A loop tryptophan sits at one end of the binding site on this bacterial alpha/beta hydrolase. From there the site runs along a beta strand flanked by helices. The starting minibinder, 63 residues long, pairs its first strand with that target strand and lays its helix alongside. All structures and binding effects described here are computed, and none is measured.

Target sequence: MEAQLEFPAYFSSLHSRYSKVLLIAQSIGAYFSLVSLSEMPIEKAMIISPIVDMEKLILARMERAGVTEDELHARSEIKTPSGERLSWAYLTFTREHPITWGIPTSILYAENDAITSLDAITDFARTTSSELTVMPDGEHWFHTEDQMRFLDDWITRSIPASIPQPVARRARL

Starting binder: MIIIIVAYDDDDDDDDDDSAIVAIFVDPDGRVNREPVGNLNNRRGVIRTVKSLLRSAFRRARR

Modelled complex:
Amino acid sequence: MEAQLEFPAYFSSLHSRYSKVLLIAQSIGAYFSLVSLSEMPIEKAMIISPIVDMEKLILARMERAGVTEDELHARSEIKTPSGERLSWAYLTFTREHPITWGIPTSILYAENDAITSLDAITDFARTTSSELTVMPDGEHWFHTEDQMRFLDDWITRSIPASIPQPVARRARL
Amino acid sequence: MIIIIVAYDDDDDDDDDDSAIVAIFVDPDGRVNREPVGNLNNRRGVIRTVKSLLRSAFRRARR
């Protein structure tokens, strides 16, 4: 998708003014970040319910819709009855761009995530030396008061201490 | 879905220490919209803004 090609350019423009970047991303936004930004000078990443095996997810969606790889290759894009768009270019992209990630990262993973397995996220965290936090009884999409409170606490713990705490000043032009 | 970028400096203080926060929204069709959220000059404000953005994004993703 052309959206993945825009991230590095936009990210580079921010470094013209600021020396450090914190990245926070959820679900598919985490996937896009992982494949697009691994070479950027990011101080830390915080990813929530990340999708770390997009090829497997796409193949599962194809199987559910009864779409074979030959069909998708021949038609390039197929809109499923559920409204999802399958793309041959996207499947090919996921296969050609394995994730290589060395940025210091904190992961929040929900124990009952139906999209990414515990095995997959545990292997990802080990391979990338990421800090993994698992919410007991959590779900891929945080929405209950307990889940939101867990998320809030995790955000507070994970935001870098190096983000400035200056005394507030009034500056007007 | 949301991507939040917090750009900051942690050098010695003067009046120019701030943080820029940008939210990038990805809809189900893969369309991406970038919205600058603002500049904030303290950590608590950054944390509050990040929490607010993430809570909103999870609410949208419900359907």
């Amino acid at each position: 998708m052309e959206a993945q090609l825009e991230f590095p350019a936009y990210f580079s423009s921010l470094h013209s003014r600021y020396s450090k970047v914190l990245l926070i991303a959820q679900s598919i936004g985490a996937y896009f970040s992982l494949v697009s930004l691994s070479e950027m000078p990011i101080e830390k990443a915080m990813i929530i319910s990340p999708i770390v095996d997009m090829e497997k997810l796409i193949l599962a969606r194809m199987e559910r819709a009864g779409v074979t790889e030959d069909e998708l290759h021949a038609r390039s894009e197929i809109k499923t009855p559920s409204g999802e768009r399958l793309s041959w270019a996207y499947l090919t992209f996921t296969r050609e761009h394995p994730i290589t990630w060395g940025i210091p990262t904190s992961i929040l993973y929900a124990e009952n995530d139906a999209i990414t397995s515990l095995d997959a996220i545990t292997d990802f965290a080990r391979t990338t030396s990421s800090e993994l936090t698992v919410m007991p009884d959590g779900e891929h999409w945080f929405h209950t008061e307990d889940q939101m409170r867990f998320l809030d606490d995790w955000i507070t713990r994970s935001i870098p201490a190096s983000i400035p705490q200056p005394v507030a000043r009034r500056a007007r032009l | 879905m949301i991507i939040i970028i917090v750009a900051y400096d942690d050098d010695d203080d003067d009046d120019d220490d701030d943080s820029a926060i940008v939210a990038i929204f990805v809809d189900p069709d893969g369309r991406v919209n970038r919205e600058p959220v603002g500049n904030l000059n303290n950590r608590r404000g950054v944390i509050r803004t990040v929490k607010s953005l993430l809570r909103s994004a999870f609410r949208r993703a419900r359907r």

Each candidate makes one or more swaps in the reference, the best binder so far, and is compared with it.

Q: How does the starting binder fare with I4Y+D29F+R43M?

A: It is far less likely to bind, by the model, and the swaps are dropped. No reliable placement emerges, so new contacts cannot be read. In the reference, binder strand residue I4 pairs with target I24, helix residue R43 hydrogen-bonds to the backbone of target I159 and P160, and loop residue D29 makes no lasting contact. Any of the swaps could be responsible.

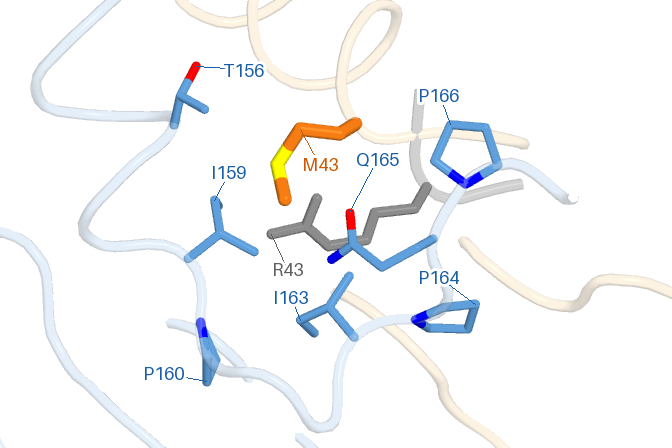
R43M is shown near target I159, P160 and I163, with the old side chain gray, the new one orange and target residues blue. Only one of the repeated predictions is pictured each time, with dashes for its possible hydrogen bonds; the discussion ignores those that don't recur across predictions.

Q: What does R43K+F58H do in the binder's helix?

A: The model rates binding less likely, so the reference stays. Lysine keeps the hydrogen bond to target I159 but loses the one to P160. Histidine reaches target W141 and H143, giving up phenylalanine's hydrophobic contacts with I48, F142 and L151. Either loss could matter.

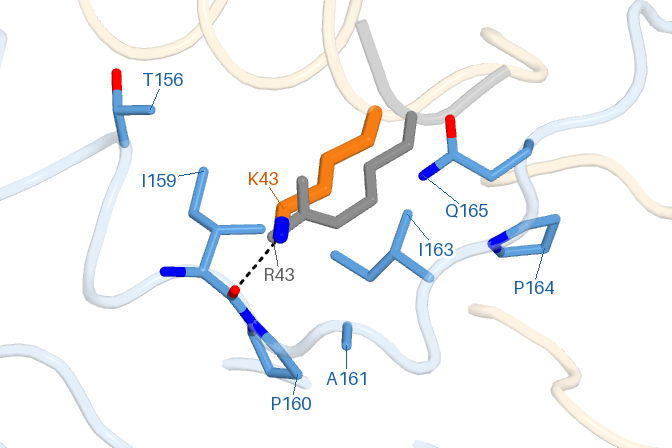
R43K appears beside target I159, P160 and P164.

Q: What about V6W, in the first strand?

A: This candidate is predicted less likely to bind and is set aside. Tryptophan preserves the pairing with target L22 and reaches target I163, but binder V46 loses its own contact with I163. The large ring may displace existing packing.

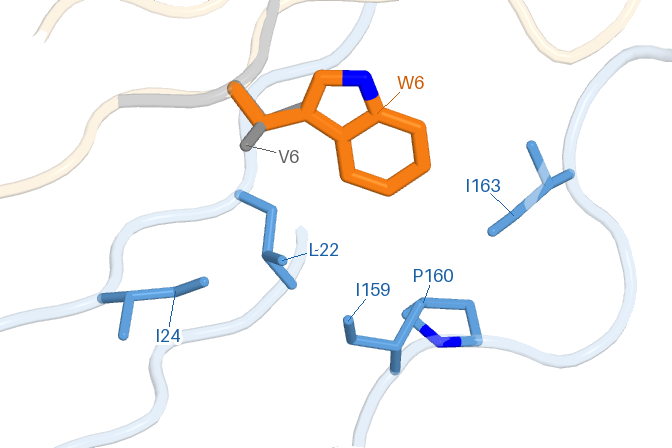
V6W is drawn with target L22, I24 and I163.

Q: How does the neighboring swap I5H compare?

A: Binding is about as likely by the model, and I5 stays. Histidine retains target L14 and trades Y10 for V21, suggesting that this largely hydrophobic patch tolerates a polar ring without rewarding it.

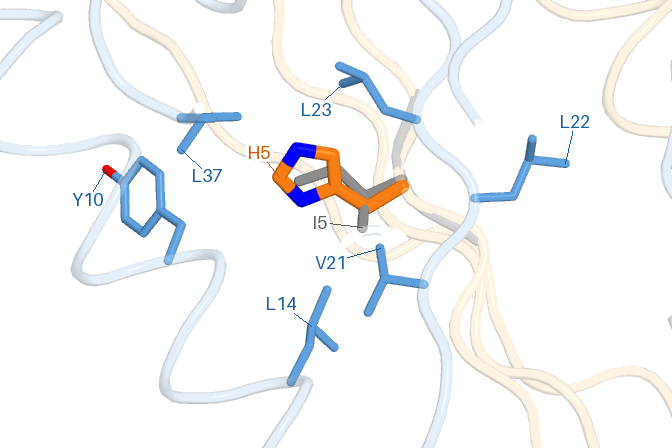
I5H sits among target Y10, L14 and V21.

Q: What follows from A57L, in the helix?

A: Predicted binding becomes less likely, so alanine remains. Where alanine only grazes target Q26, leucine rests against Q26 and W141. However, binder M1 loses target W141 and binder I2 loses target Q26, so the added bulk may compete with the first strand.

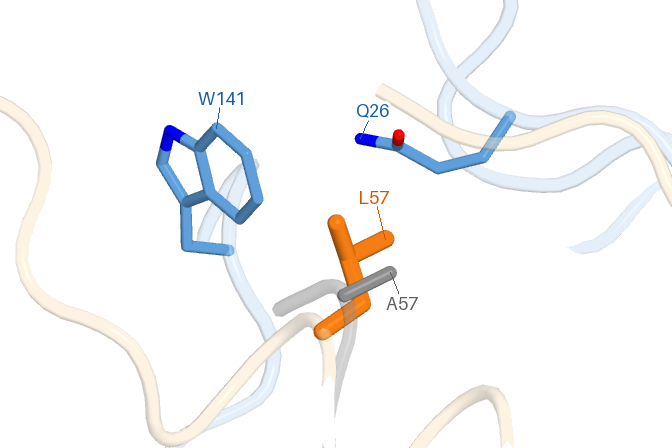
A57L is shown with target Q26 and W141.

Q: How does D29N+I47A+A61L fare?

A: It is less likely to bind, by the model, and is not kept. Shortening binder I47 removes most of its packing against target I159, a plausible cost. Farther along the helix, leucine meets target W141 as alanine does, while binder loop position 29 remains out of steady contact.

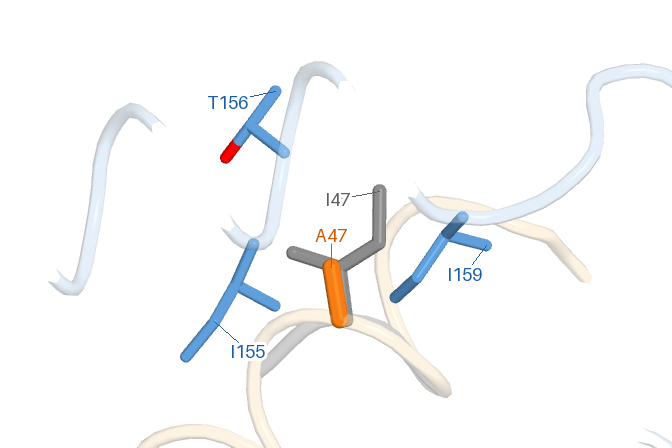
I47A appears near target I155, T156 and I159.

Q: What happens with Y8T+K51E?

A: The model finds binding far less likely, and the reference holds. Threonine maintains strand pairing but loses tyrosine's packing against target K20, V21 and the S162 to P164 loop. In the helix, glutamate loses the hydrogen bond to target T156 and brings negative charge close to target D152. Both changes look costly, though their shares cannot be separated.

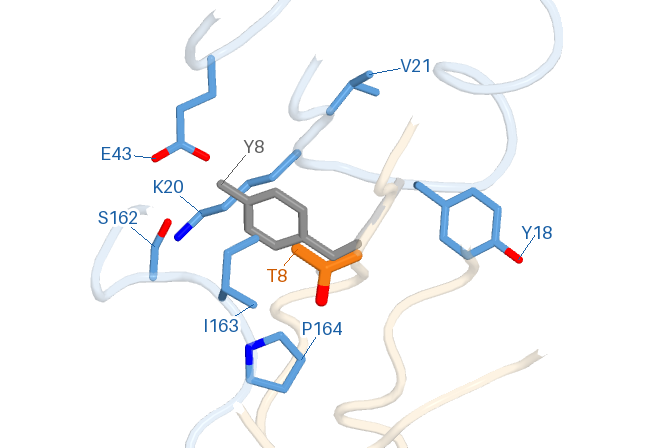
Y8T is drawn with target K20, S162, I163 and P164.

Q: What is the effect of D9N+A20E?

A: The candidate is more likely to bind, by the model, and becomes the reference. In the binder's loop, asparagine keeps the hydrogen bonds to target S19, adds one to the R17 backbone and touches Y18. On the second strand, glutamate forms a salt bridge with target R17. An acid suits this basic neighbor, but either swap may supply the gain.

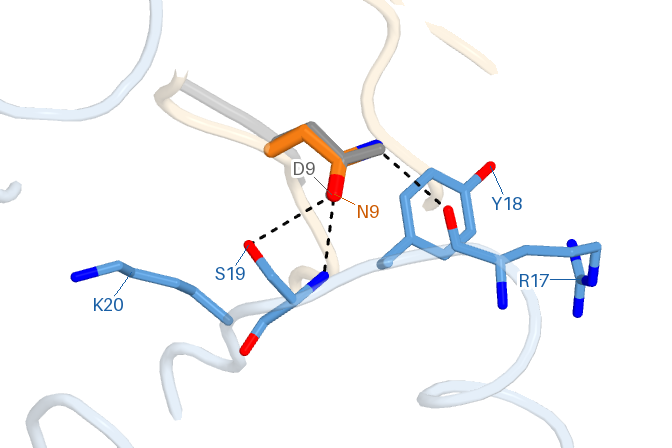
D9N lies beside target R17, Y18 and S19.

Q: What does K51Q do in the helix?

A: The predicted chance of binding hardly moves, and K51 stays. Glutamine preserves the packing against target D152 and I155 and the hydrogen bond to T156, adding one to the D152 backbone. A positive charge therefore seems unnecessary here.

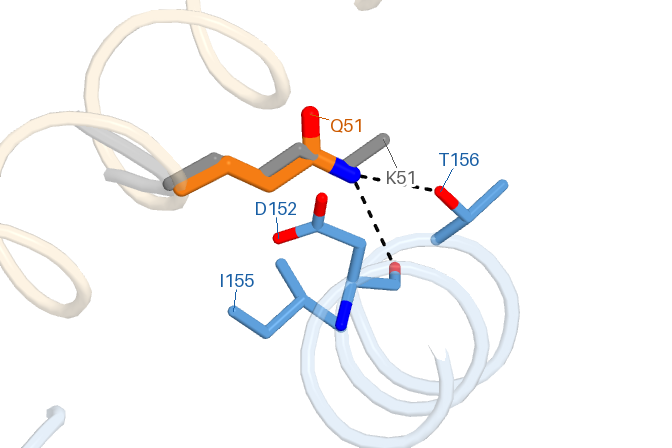
K51Q is shown with target D152, I155 and T156.

Q: How does I5F+F58T+R62L compare?

A: By the model it is more likely to bind, and all three swaps carry forward. In the current reference, binder I5 touches target Y10 and F11. Phenylalanine adds target L14, V21, L23 and L37, apparently filling the hydrophobic pocket more fully. In the helix, threonine surrenders most of F58's packing, while leucine settles against target W141 and H143, where arginine only brushes W141. These gains may outweigh that loss, but no swap is tested alone.

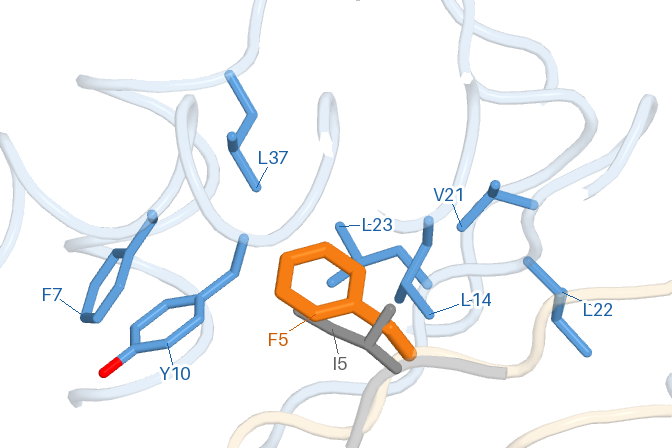
I5F sits among target Y10, L14, V21, L23 and L37.

Q: What comes of M1Y+D10R?

A: Binding is less likely in the model, so neither swap is kept. At the start of the binder, tyrosine extends from target I28 to F7, G29 and F32, but binder I2 loses its backbone bond to target Q26. In the loop, arginine removes the salt bridge with target K20. Extra packing may not repay these polar losses.

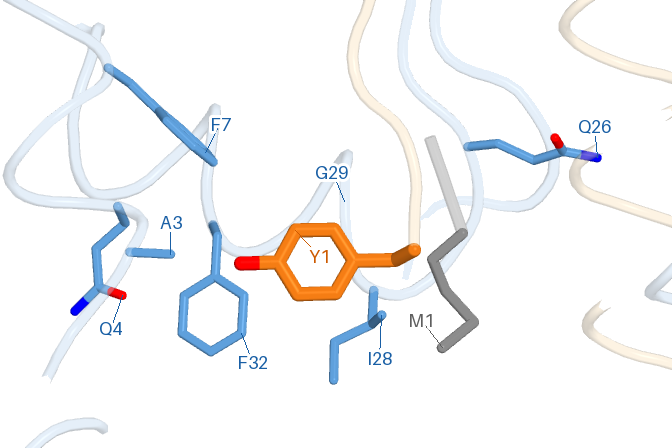
M1Y appears with target F7, I28, G29 and F32.

Q: Where does N42R+A61E+L62A lead?

A: The candidate is predicted less likely to bind, leaving the reference unchanged. Binder loop position 42 still touches target P166. At the helix end, alanine loses leucine's contacts with target W141 and H143, and glutamate places a charge against W141. That aromatic surface may prefer nonpolar partners.

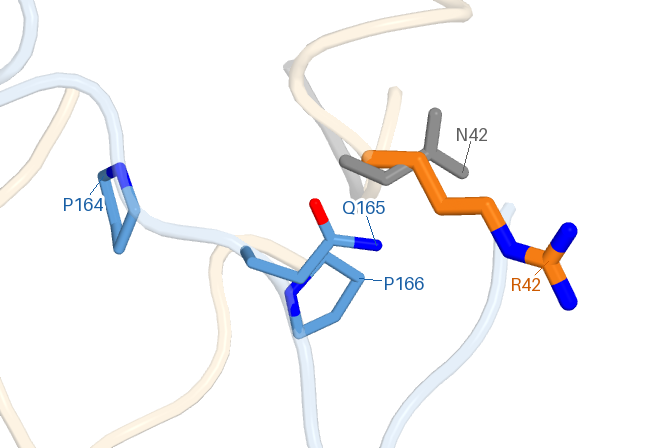
N42R is drawn near target P164, Q165 and P166.

Q: What about Y8E+A61Y?

A: It is far less likely to bind, by the model, and is discarded. Glutamate keeps backbone pairing but loses the ring's packing against target K20, S162, I163 and P164. Binder position 61 still touches target W141. The resemblance to the Y8T candidate points toward Y8, although both candidates carry a second swap.

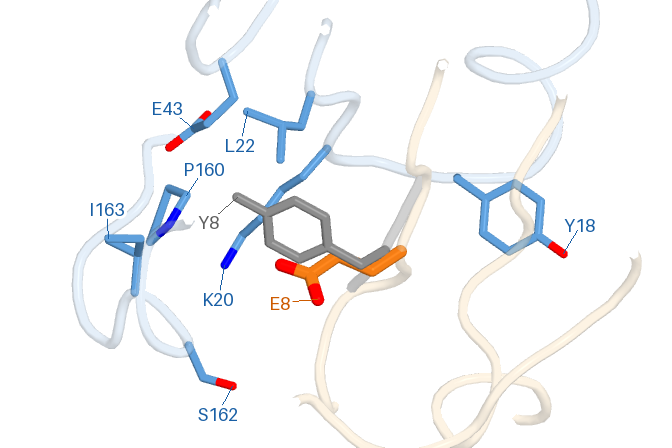
Y8E is shown beside target K20, S162 and I163.

Q: How does F5W+N41H+T58K fare?

A: The model makes this one less likely to bind, and the reference stands. Tryptophan gains target F7 but loses V21, perhaps fitting the pocket less well. Lysine hydrogen-bonds to the backbone of target F142, while binder L62 loses target W141. Binder loop position 41 stays peripheral. The contacts single out no cause.

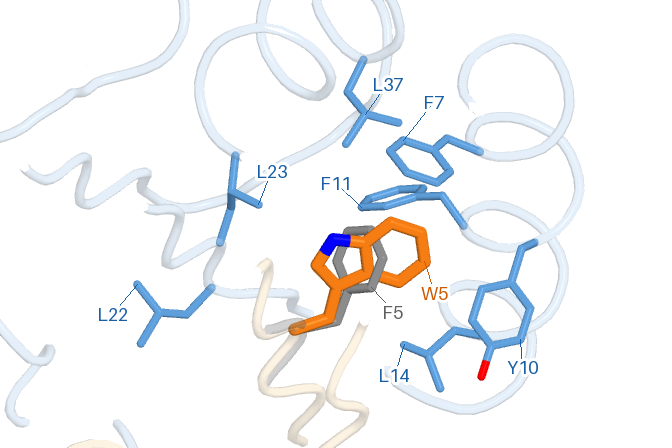
F5W lies among target F7, Y10, F11 and L14.

Q: What does M1G do?

A: Binding becomes more likely by the model, making this the reference. Glycine gives up methionine's packing against target I28, but binder V26 now reaches target I28 and F32, and binder V32 reaches target F7. Removing the side chain may let the binder's other strands settle against these helices.

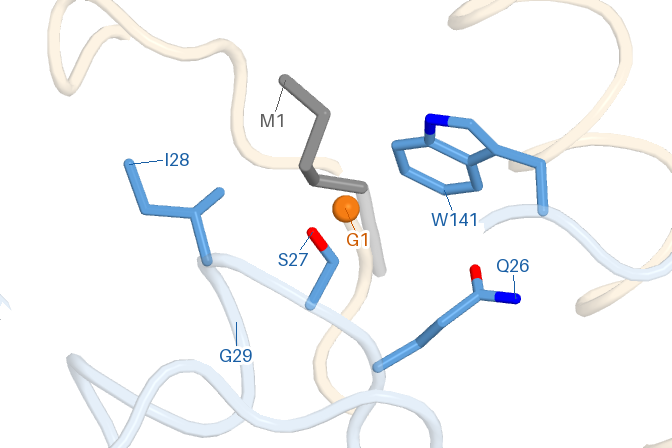
M1G appears near target Q26, I28, G29 and W141.

Q: What is the effect of V26L+N42D+R44D?

A: Predicted binding is about equally likely, so the reference is retained. On the second strand, leucine keeps target F32 but loses I28. Binder D42, in a loop, touches target P166, and binder D44, in the helix, only skims target Q165. These changes may be minor or may offset each other.

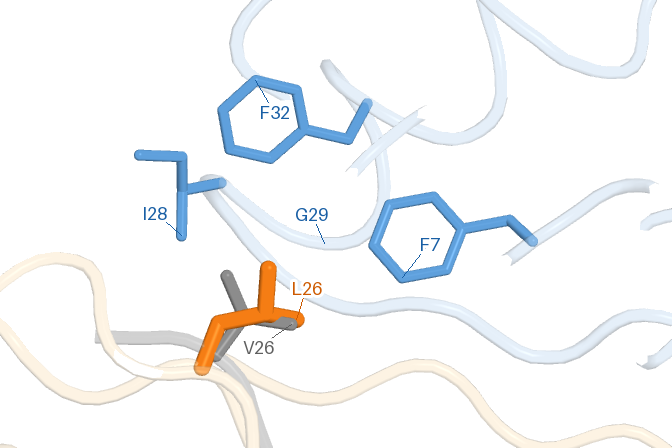
V26L is drawn with target F7, I28 and F32.

The best design carries M1G+I5F+D9N+A20E+F58T+R62L and, by the model, is far more likely to bind than the start.

Final binder: GIIIFVAYNDDDDDDDDDSEIVAIFVDPDGRVNREPVGNLNNRRGVIRTVKSLLRSATRRALR

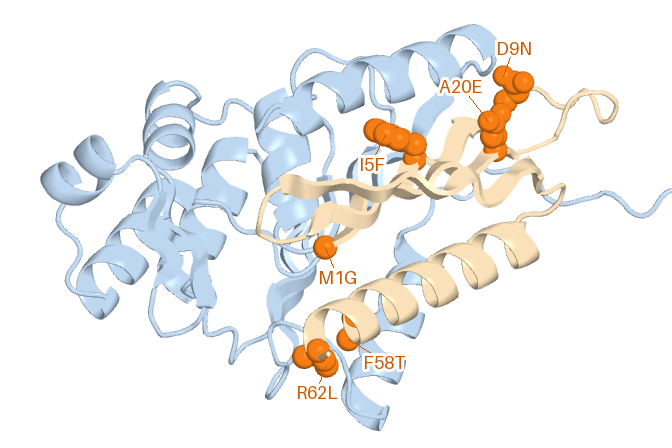
The final complex shows the target in pale blue and the binder in pale orange, with side chains that differ from the start as orange spheres.

The predictions favor a binder whose positions 2, 4, 6 and 8 pair through the backbone with target Q26, I24, L22 and K20. Along that strand, they favor glycine at 1 and compact valine at 6. Combined swaps also suggest phenylalanine at 5 for the hydrophobic pocket and tyrosine at 8 against the target's S162 to P164 loop. Nearby, the best design sets binder D10 and E20 opposite target K20 and R17, with binder N9 hydrogen-bonding to target S19.

In the binder's helix, the favored pattern keeps R43 for bonding to the target backbone, hydrophobic side chains at 46, 47, 50 and 54, lysine or glutamine at 51, and R55 opposite target D152. Binder A61 and L62 give target W141 nonpolar partners. The predictions argue against tryptophan at binder position 6 and leucine at 57, whose new contacts come with losses elsewhere. Less directly, they discourage removing the ring at 8, trimming 47 or 62, and placing like charges beside target K20 or D152.